# An antibody against an archaeal nucleotidyl transferase domain

A glutamate sits in a short loop just past the end of a helix, offering its negative charge to any antibody that approaches. It belongs to our target, a polymerase nucleotidyl transferase domain-containing protein from Methanosarcinales, whose sequence here may represent a single domain. The structures and outcomes below are all model predictions, untested by experiment.

Target: MNREEIAKEFADRILSRFEDRIEKIILFGSVARGESGANSDIDVLVVTRQKDIGTMKEICGVAYDVSIRHFTGISPKIYSHDEIVRSLRVMTTFIEEILNDEVPLHGSIRDYRAAT

Starting antibody Fv: VH: DVQLQESGPSLVKPSQTLSLTCSVTGDPRKVLVLSWIRKFPGNRLEYMGYVSLFGRPDYNPSLKSRISITRDTSKNQYYLDLNSVTTEDTATYYCANKSLTYWGQGTLVTVSA VL: DIVLTQSPATLSVTPGNSVSLSCRASQSVGDYLHWYQQKSHESPRLLIKYANELASGIPSRFSGSGSGTDFTLSINSVETEDFGMYFCQQSEDEISTFGGGTKLEIK

Backbone model:
């Protein structure tokens, strides 16, 4: 199973748990650019509606389970709606990377432009 | 806004396969994981299973040997197949999103000889 | 399976009075407990999500409380349109379960 397919499995698992709490799921980084090496992590941005530590912990748990199943690292970056909107207003280095590299699994951070 | 609508036969014979379609219109992005639920005579609700955004399903263990839930993203349609039905499968069948905030109108399926 | 037990099975009330409906889970569901109303020949309608959050468009006479295993739906000053079935639903598991329902009927 290629790394994009592994990222889709991760997306399916968190959505089956938190459909109403998750706004965006975006593959980025070296896998999204097609530049991944043998040991590259699969970088996935998960945008939640609100900051919620319980949901974050469970998303990390799913990432761990999928990583063990496929012997590859899922690296979730979990941010709330407000954190992403704030990052877009400031145009942080992290958000610039996402804007350049994003491969949307669900939605796009560009959808937040009206909020900035 | 999103609308969900169940369609399929209202009468199925025992031992046949019950096949239903859920059509999603309006904003289909409001339905990322599609669930099937049924309501038996006597007001008992049973969650049957779901299919997620990229096609991963999971099923109620009581149905797991007989049920299939699939999707066609190009048509915004979702499908329920329930094999080897009996009269005990007579129920009103609903599709809904995973959080059960958007529901179809429901369709009564009677299993009778 | 997480079993949800609703009580009472039937509750008769005069409009204007207030009522409370109970849902008890066989094991902790945290706050992953939701309440639905279903009237005859209609689809279920979400009232309360996550134990105590009022769903969009639902009148403020509805409220929810509880966590873990014991949950309550309260209806202040019941109106005639409130009669029907009420179900609790847990989403702690990916395959949800529902309570057996409480029928709210006119006294």
């Amino acid at each position: 199973m290629n790394r994009e397919e592994i990222a889709k499995e991760f997306a399916d698992r968190i959505l089956s748990r938190f459909e109403d709490r998750i706004e965006k799921i975006i593959l980025f980084g070296s896998v999204a650019r097609g530049e991944s090496g043998a040991n590259s992590d699969i970088d996935v941005l998960v945008v939640t509606r609100q900051k919620d530590i319980g949901t974050m912990k469970e998303i990390c748990g799913v990432a761990y389970d999928v990583s063990i199943r496929h012997f590859t690292g899922i690296s979730p970056k979990i941010y709330s709606h407000d954190e992403i909107v704030r990052s877009l207003r400031v145009m942080t280095t992290f958000i610039e990377e996402i804007l350049n590299d994003e491969v949307p699994l669900h939605g796009s951070i560009r959808d937040y432009r009206a909020a900035t | 806004d999103v609308q969900l609508q169940e369609s399929g036969p209202s009468l199925v014979k025992p031992s046949q396969t019950l096949s239903l379609t859920c059509s999603v219109t309006g904003d289909p992005r409001k339905v990322l994981v599609l669930s099937w639920i049924r309501k038996f005579p006597g007001n008992r609700l049973e969650y049957m299973g779901y299919v997620s955004l990229f096609g991963r399903p999971d099923y109620n263990p009581s149905l797991k040997s007989r049920i299939s839930i699939t999707r066609d993203t190009s048509k915004n349609q979702y499908y329920l197949d329930l094999n080897s039905v009996t009269t005990e499968d007579t129920a009103t069948y609903y599709c809904a999103n995973k959080s059960l905030t958007y529901w179809g109108q429901g369709t009564l399926v009677t299993v009778s000889a | 399976d997480i079993v949800l037990t609703q009580s009472p099975a039937t509750l008769s009330v005069t409009p204007g009075n207030s009522v409370s409906l109970s849902c008890r889970a066989s094991q902790s569901v945290g706050d992953y407990l939701h309440w639905y109303q279903q009237k005859s020949h209609e689809s279920p309608r979400l009232l309360i999500k996550y134990a105590n959050e009022l769903a969009s468009g639902i009148p403020s006479r509805f409220s929810g409380s509880g966590s873990g295993t014991d949950f309550t739906l309260s209806i202040n000053s019941v109106e005639t349109e409130d009669f029907g079935m009420y179900f609790c639903q847990q989403s702690e598991d990916e395959i949800s379960t529902f309570g057996g329902g409480t029928k709210l009927e006119i006294k």

Numbering runs sequentially along each chain. Antibody residues carry VH or VL, and residues without a chain label are the target's.

In the starting model, CDR-H1 and CDR-H3 surrounded that glutamate, E19. CDR-H2 lay along the helix near D12, while VL met R17 through R21. Each variant was compared with the working design, the best found up to that point.

## VH L32D + V33I

VH L32D + V33I was predicted to destabilize the complex severely. In CDR-H1, VH L32 had rested against L15, E19 and H106. The aspartate hydrogen-bonded to H106 but left L15 and brought a negative charge close to E19. The isoleucine reached L15 and S16, and both positions lost their backbone hydrogen bonds to E19. Repulsion plausibly contributed, though neither mutation was tested alone.

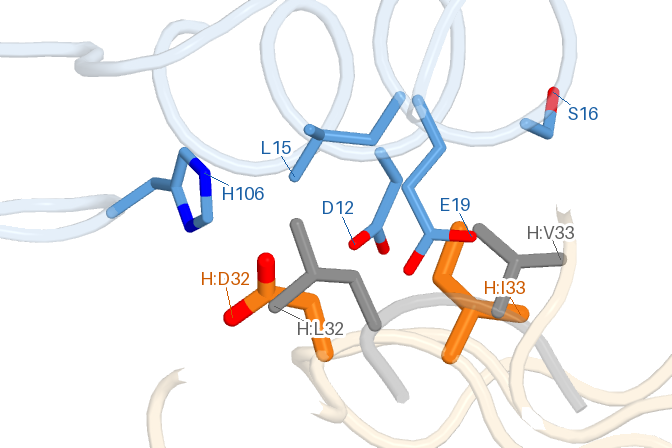
VH L32D + V33I near D12, L15, S16, E19 and H106, with old side chains gray, new ones orange and target residues blue. Throughout, dashed lines are the polar contacts of just the one model drawn; the text counts only contacts that most of the models share.

## VH K30R + VL D31Q

With VH K30R + VL D31Q, the modelled interface deteriorated. The arginine only grazed E19, as the lysine had, and the glutamine gave up the aspartate's faint contact with R21. CDR-H2 also lost contacts with A11 and D12, which these peripheral changes do not readily explain.

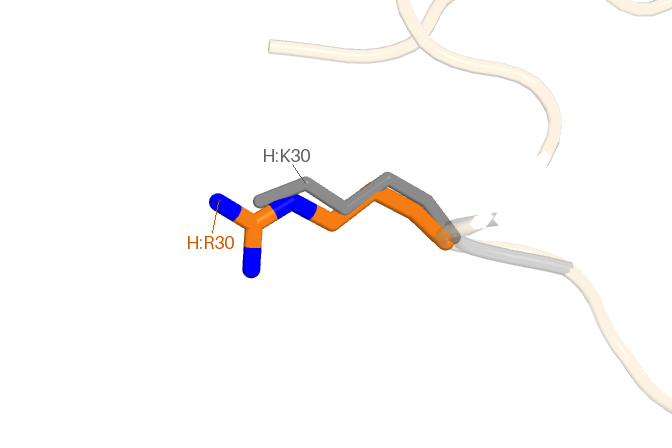
VH K30R, with no target residue close enough to draw.

## VH G55A + VL Y50F

The modelled interface deteriorated sharply with VH G55A + VL Y50F, and the antibody could not be placed reliably. VL Y50 had lain against D20 and R21 and hydrogen-bonded to D20, which phenylalanine's side chain cannot do. VH G55 had only brushed D12, but glycine permits turns that alanine may strain. Either change could have been responsible.

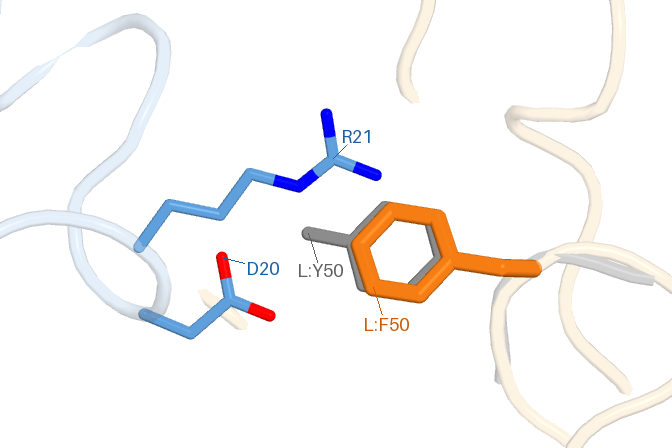
VL Y50F beside D20 and R21, overlaid on the earlier design's pose.

## VH S52R + VL S91P

VH S52R + VL S91P was predicted to be strongly destabilizing and gave no dependable binding orientation. VH S52 had hydrogen-bonded to both the side chain and backbone of D12, where arginine may have been too bulky despite its complementary charge. In CDR-L3, proline could have distorted the backbone through which VL S91 bonded to R17.

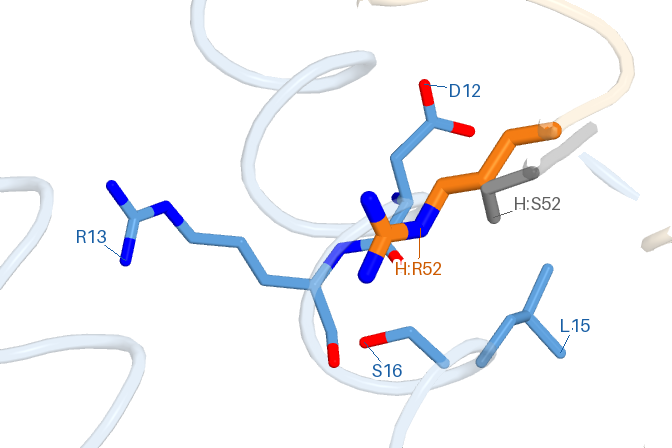
VH S52R near D12, R13, L15 and S16, overlaid on the earlier design's pose.

## VH R56L

VH R56L was predicted to destabilize the complex greatly, leaving its arrangement uncertain. The CDR-H2 arginine had touched D12 and R13, bonding to S16 and, through its backbone, to D12. Leucine removed a positive charge near R13 but also the polar group that could bond to S16. Those contacts alone do not settle why the effect was so large.

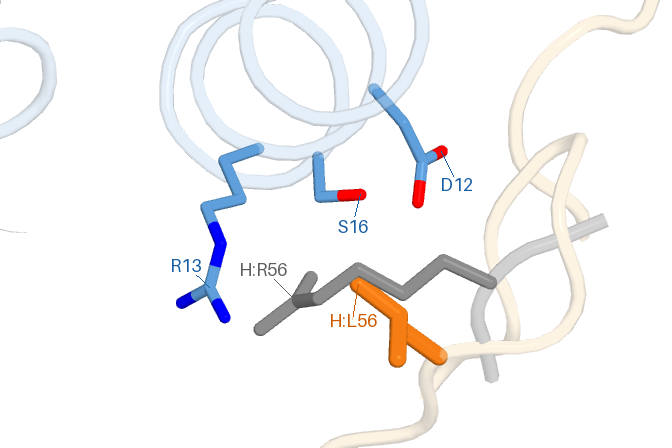
VH R56L with D12, R13 and S16.

## VL S91Y

VL S91Y made the modelled interface deteriorate badly. The serine's backbone hydrogen bond to R17 disappeared, and the tyrosine merely skimmed S16, R17 and E19. New salt bridges to R21 and R49 formed elsewhere, but VH lost contacts with A11, D12 and E19. The large ring may have nudged the antibody out of position.

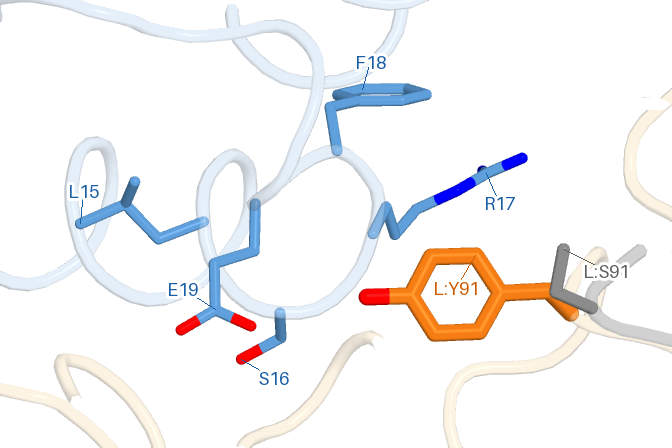
VL S91Y beside the stretch from L15 to E19.

## VL Y32F

A large destabilization was predicted for VL Y32F. This CDR-L1 ring lay against F18 with or without its hydroxyl, so the local contacts do not explain the result. Farther away, VH V33 lost its bond to E19 and VH F54 left A11, despite new salt bridges to D12 and R21.

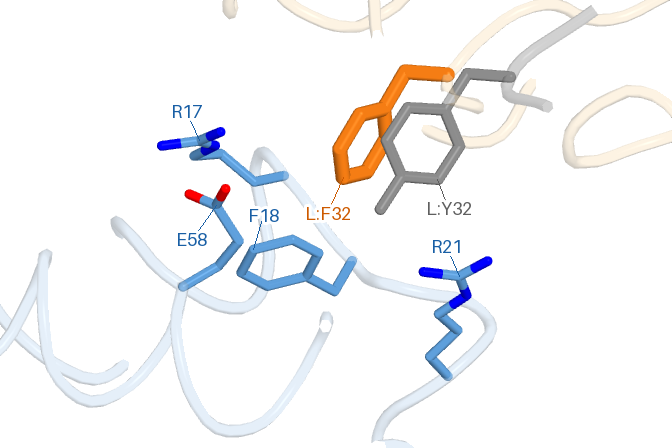
VL Y32F with R17, F18, R21 and E58.

## VH F54D

With VH F54D, the modelled interface deteriorated drastically and no trustworthy placement emerged. The CDR-H2 phenylalanine had nestled among K8, A11, D12 and L105. Aspartate probably offered too little nonpolar surface for that patch, while adding a negative charge near D12.

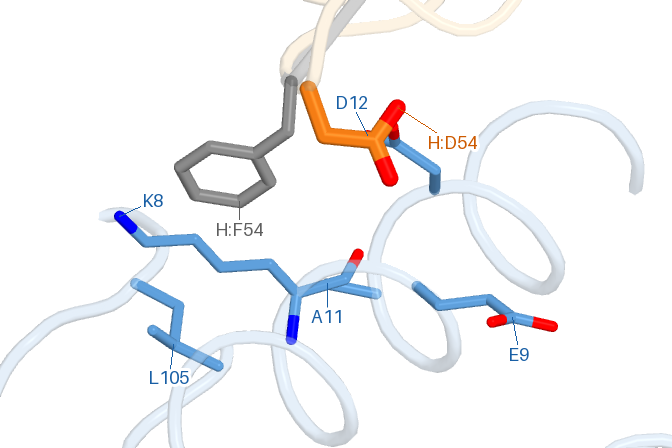
VH F54D near K8, A11, D12 and L105, overlaid on the earlier design's pose.

## VH L32E + S99L

VH L32E + S99L was predicted to destabilize the complex substantially. The glutamate hydrogen-bonded to H106 but gave up the contacts with L15 and E19. In CDR-H3, the new leucine touched E19 and D20 without the serine's backbone bond to E19. VH V33 also lost its hold on L15 and E19, suggesting that the loops around E19 had loosened.

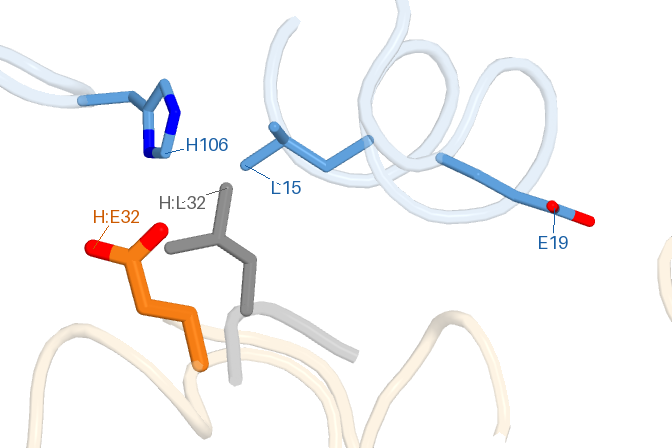
VH L32E with L15, E19 and H106.

## VH F54L

The modelled interface deteriorated with VH F54L. Leucine kept the contacts with K8 and D12, including the backbone bond, but no longer reached A11 or L105. CDR-H1 also lost contacts with L15 and E19. Being nonpolar apparently was not enough without the ring's reach and shape.

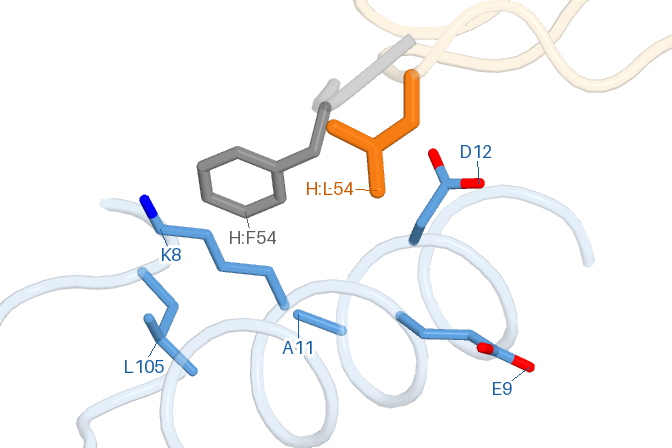
VH F54L among K8, A11, D12 and L105.

## VH F54Q

VH F54Q was predicted to be highly destabilizing, with the antibody's position unresolved. Glutamine is uncharged and fairly long, but its polar amide was probably a poor substitute for a ring against A11 and L105.

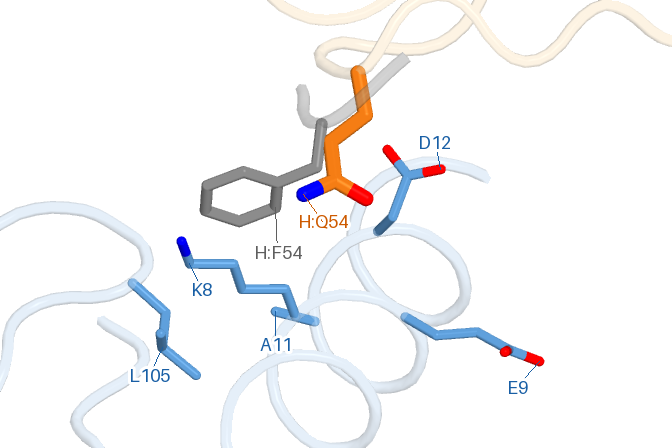
VH F54Q with K8, A11, D12 and L105.

## VL E94L

VL E94L was predicted to stabilize the complex. The CDR-L3 glutamate had hydrogen-bonded to S16, whereas leucine lay against both S16 and R17. Arginine has a hydrocarbon stem beneath its charged tip, which may suit a nonpolar neighbour. Elsewhere, VL Y32 gained contact with R17, VH S52 bonded to S16, and VH R56 left R13 and formed a salt bridge with E9. This variant became the working design.

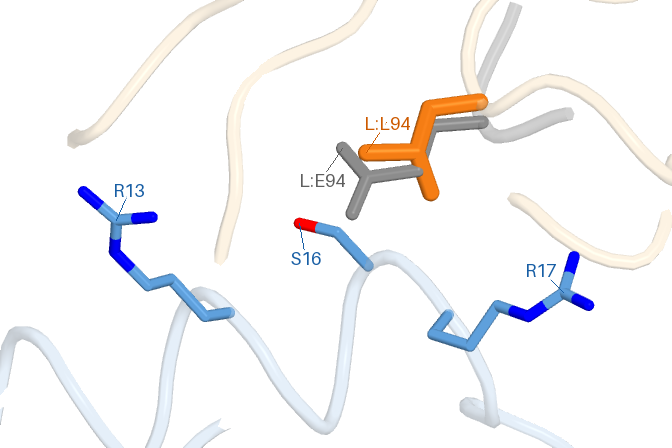
VL E94L with R13, S16 and R17.

## VH F54Y

Adding VH F54Y made the modelled interface deteriorate steeply. Tyrosine touched E9 and D12, abandoning K8, A11 and L105 along with the backbone bond to D12. VH S52 and VH R56 each lost a bond to D12 too. The added hydroxyl may not have fitted the nonpolar patch, displacing the ring and its loop.

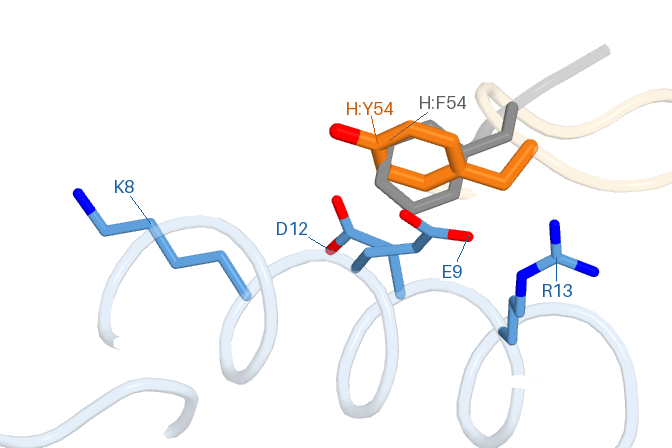
VH F54Y near K8, E9, D12 and R13, with the old binder overlaid on the new pose.

## VH S52D + G55S

VH S52D + G55S was predicted to cause a major destabilization, and no reliable complex emerged. Aspartate replaced a serine that had bonded to D12 and S16, probably setting like charges close together. Replacing the glycine at the edge of D12 may also have strained CDR-H2.

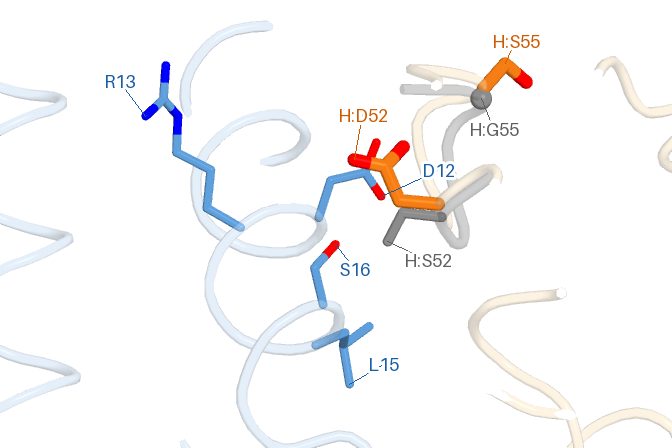
VH S52D + G55S near D12, R13, L15 and S16, overlaid on the earlier design's pose.

## VH L32P + K98N

The modelled interface deteriorated with VH L32P + K98N. Proline still touched L15, E19 and H106, but it has no backbone NH, and the bond to E19 vanished, as did that of VH V33. The CDR-H3 asparagine preserved the lysine's hydrogen bonds to S16 and E19 but no longer lay snugly against S16. New salt bridges to D12 and D111 apparently did not compensate.

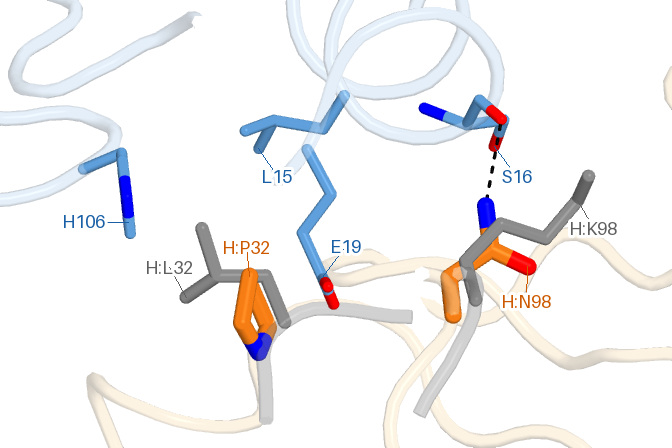
VH L32P + K98N with L15, S16, E19 and H106.

## VH S52N + R56W

For VH S52N + R56W, the prediction was a heavily destabilized complex of uncertain geometry. Asparagine added bulk where serine had fitted against D12, and tryptophan removed the charge that had paired with E9. Crowding against the helix is plausible, but the two effects cannot be separated.

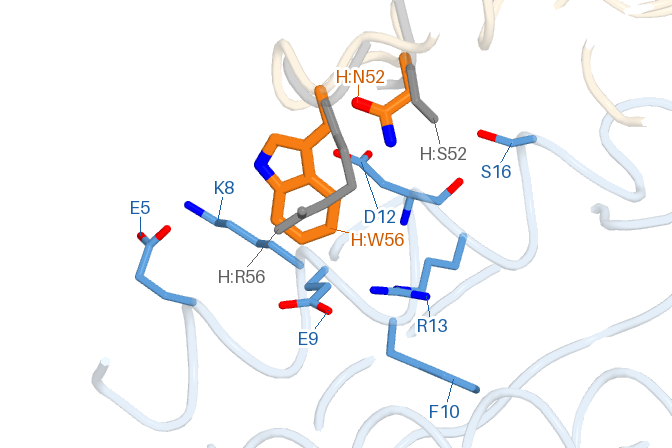
VH S52N + R56W near E9, D12, R13 and S16, overlaid on the earlier design's pose.

## VH S52A + R56L

With VH S52A + R56L, the modelled interface improved. Alanine stayed against D12 without the serine's hydrogen bonds. Leucine gave up the E9 salt bridge, kept the backbone bond to D12 and lay against D12 and R13, removing the like-charge pairing with R13. VH G55 gained a backbone bond to D12, suggesting a better-seated loop.

VH R56L had been strongly unfavourable alone, so its effect seems to depend on VH S52A, VL E94L or both. The pair joined VL E94L in the working design.

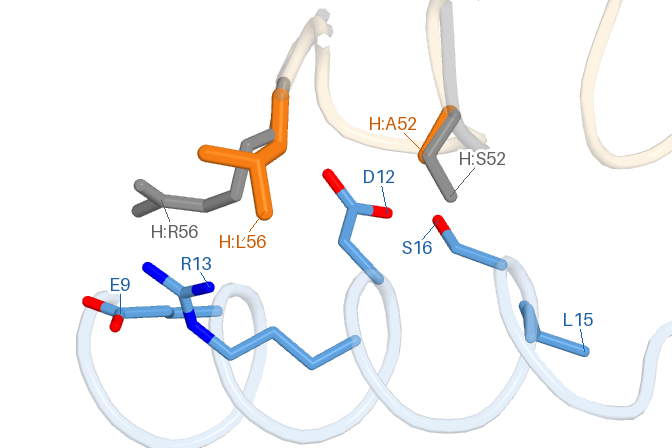
VH S52A + R56L with E9, D12, R13, L15 and S16.

## VH Y50H + L53F

VH Y50H + L53F was predicted to destabilize the complex. In CDR-H2, histidine retained the contact with S16 and added a hydrogen bond. Phenylalanine kept the backbone bond to D12 but lost the leucine's contact with L15. VL S91 lost its bond to R17 and VL E92 its salt bridge, perhaps reflecting a shift of the whole antibody.

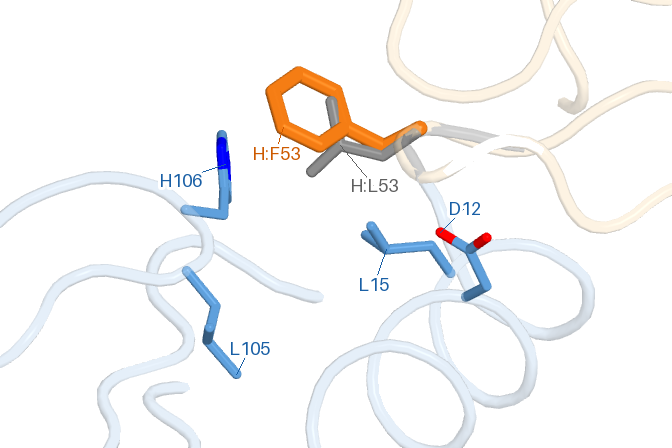
VH L53F with D12, L15, L105 and H106.

## What this target wants from a binder

The best design carried VH S52A + R56L and VL E94L. Its interface was confidently modelled and predicted to be far more favourable than the starting one.

Final Fv: VH: DVQLQESGPSLVKPSQTLSLTCSVTGDPRKVLVLSWIRKFPGNRLEYMGYVALFGLPDYNPSLKSRISITRDTSKNQYYLDLNSVTTEDTATYYCANKSLTYWGQGTLVTVSA VL: DIVLTQSPATLSVTPGNSVSLSCRASQSVGDYLHWYQQKSHESPRLLIKYANELASGIPSRFSGSGSGTDFTLSINSVETEDFGMYFCQQSEDLISTFGGGTKLEIK

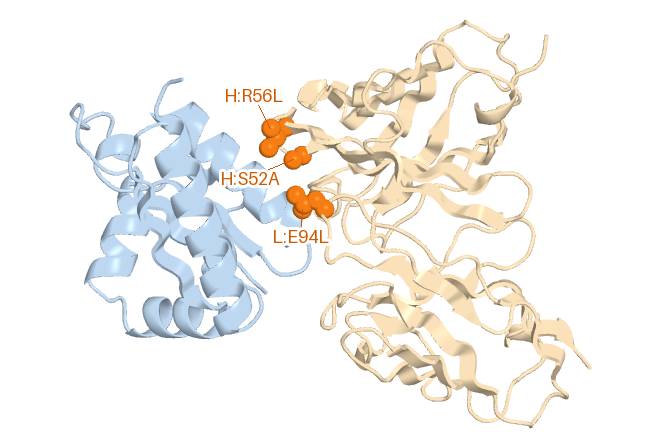
The whole final complex, with the target pale blue, the binder pale orange and side chains that differ from the start as orange spheres.

Along the helix, the predictions favor phenylalanine at VH 54, against K8, A11, D12 and L105. Smaller, polar and hydroxyl-bearing replacements all fared worse. They also favor a CDR-H2 backbone that bonds to D12, with a small alanine at VH 52 accompanying leucine at VH 56. Larger residues at VH 52 and replacements of VH G55 appeared only in unfavourable pairs.

Around E19, the favoured arrangement keeps backbone bonds from VH L32, V33, K98 and S99, supported by VH N97. Nonpolar VH L32, V33 and L53 cover L15. Acids or proline at VH 32 look best avoided, though each was tested with another mutation.

On the VL side, the models favor leucine at VL 94 against S16 and R17, a small VL S91 and an acidic VL E92 engaging R17. They retain VL Y32, which finally touched R17 and bonded to E58, and VL Y50, which bonded to D20. Extra salt bridges often appeared in poorer variants, so even on this highly charged surface the predictions favor close fit and intact backbone bonds over additional charge pairs.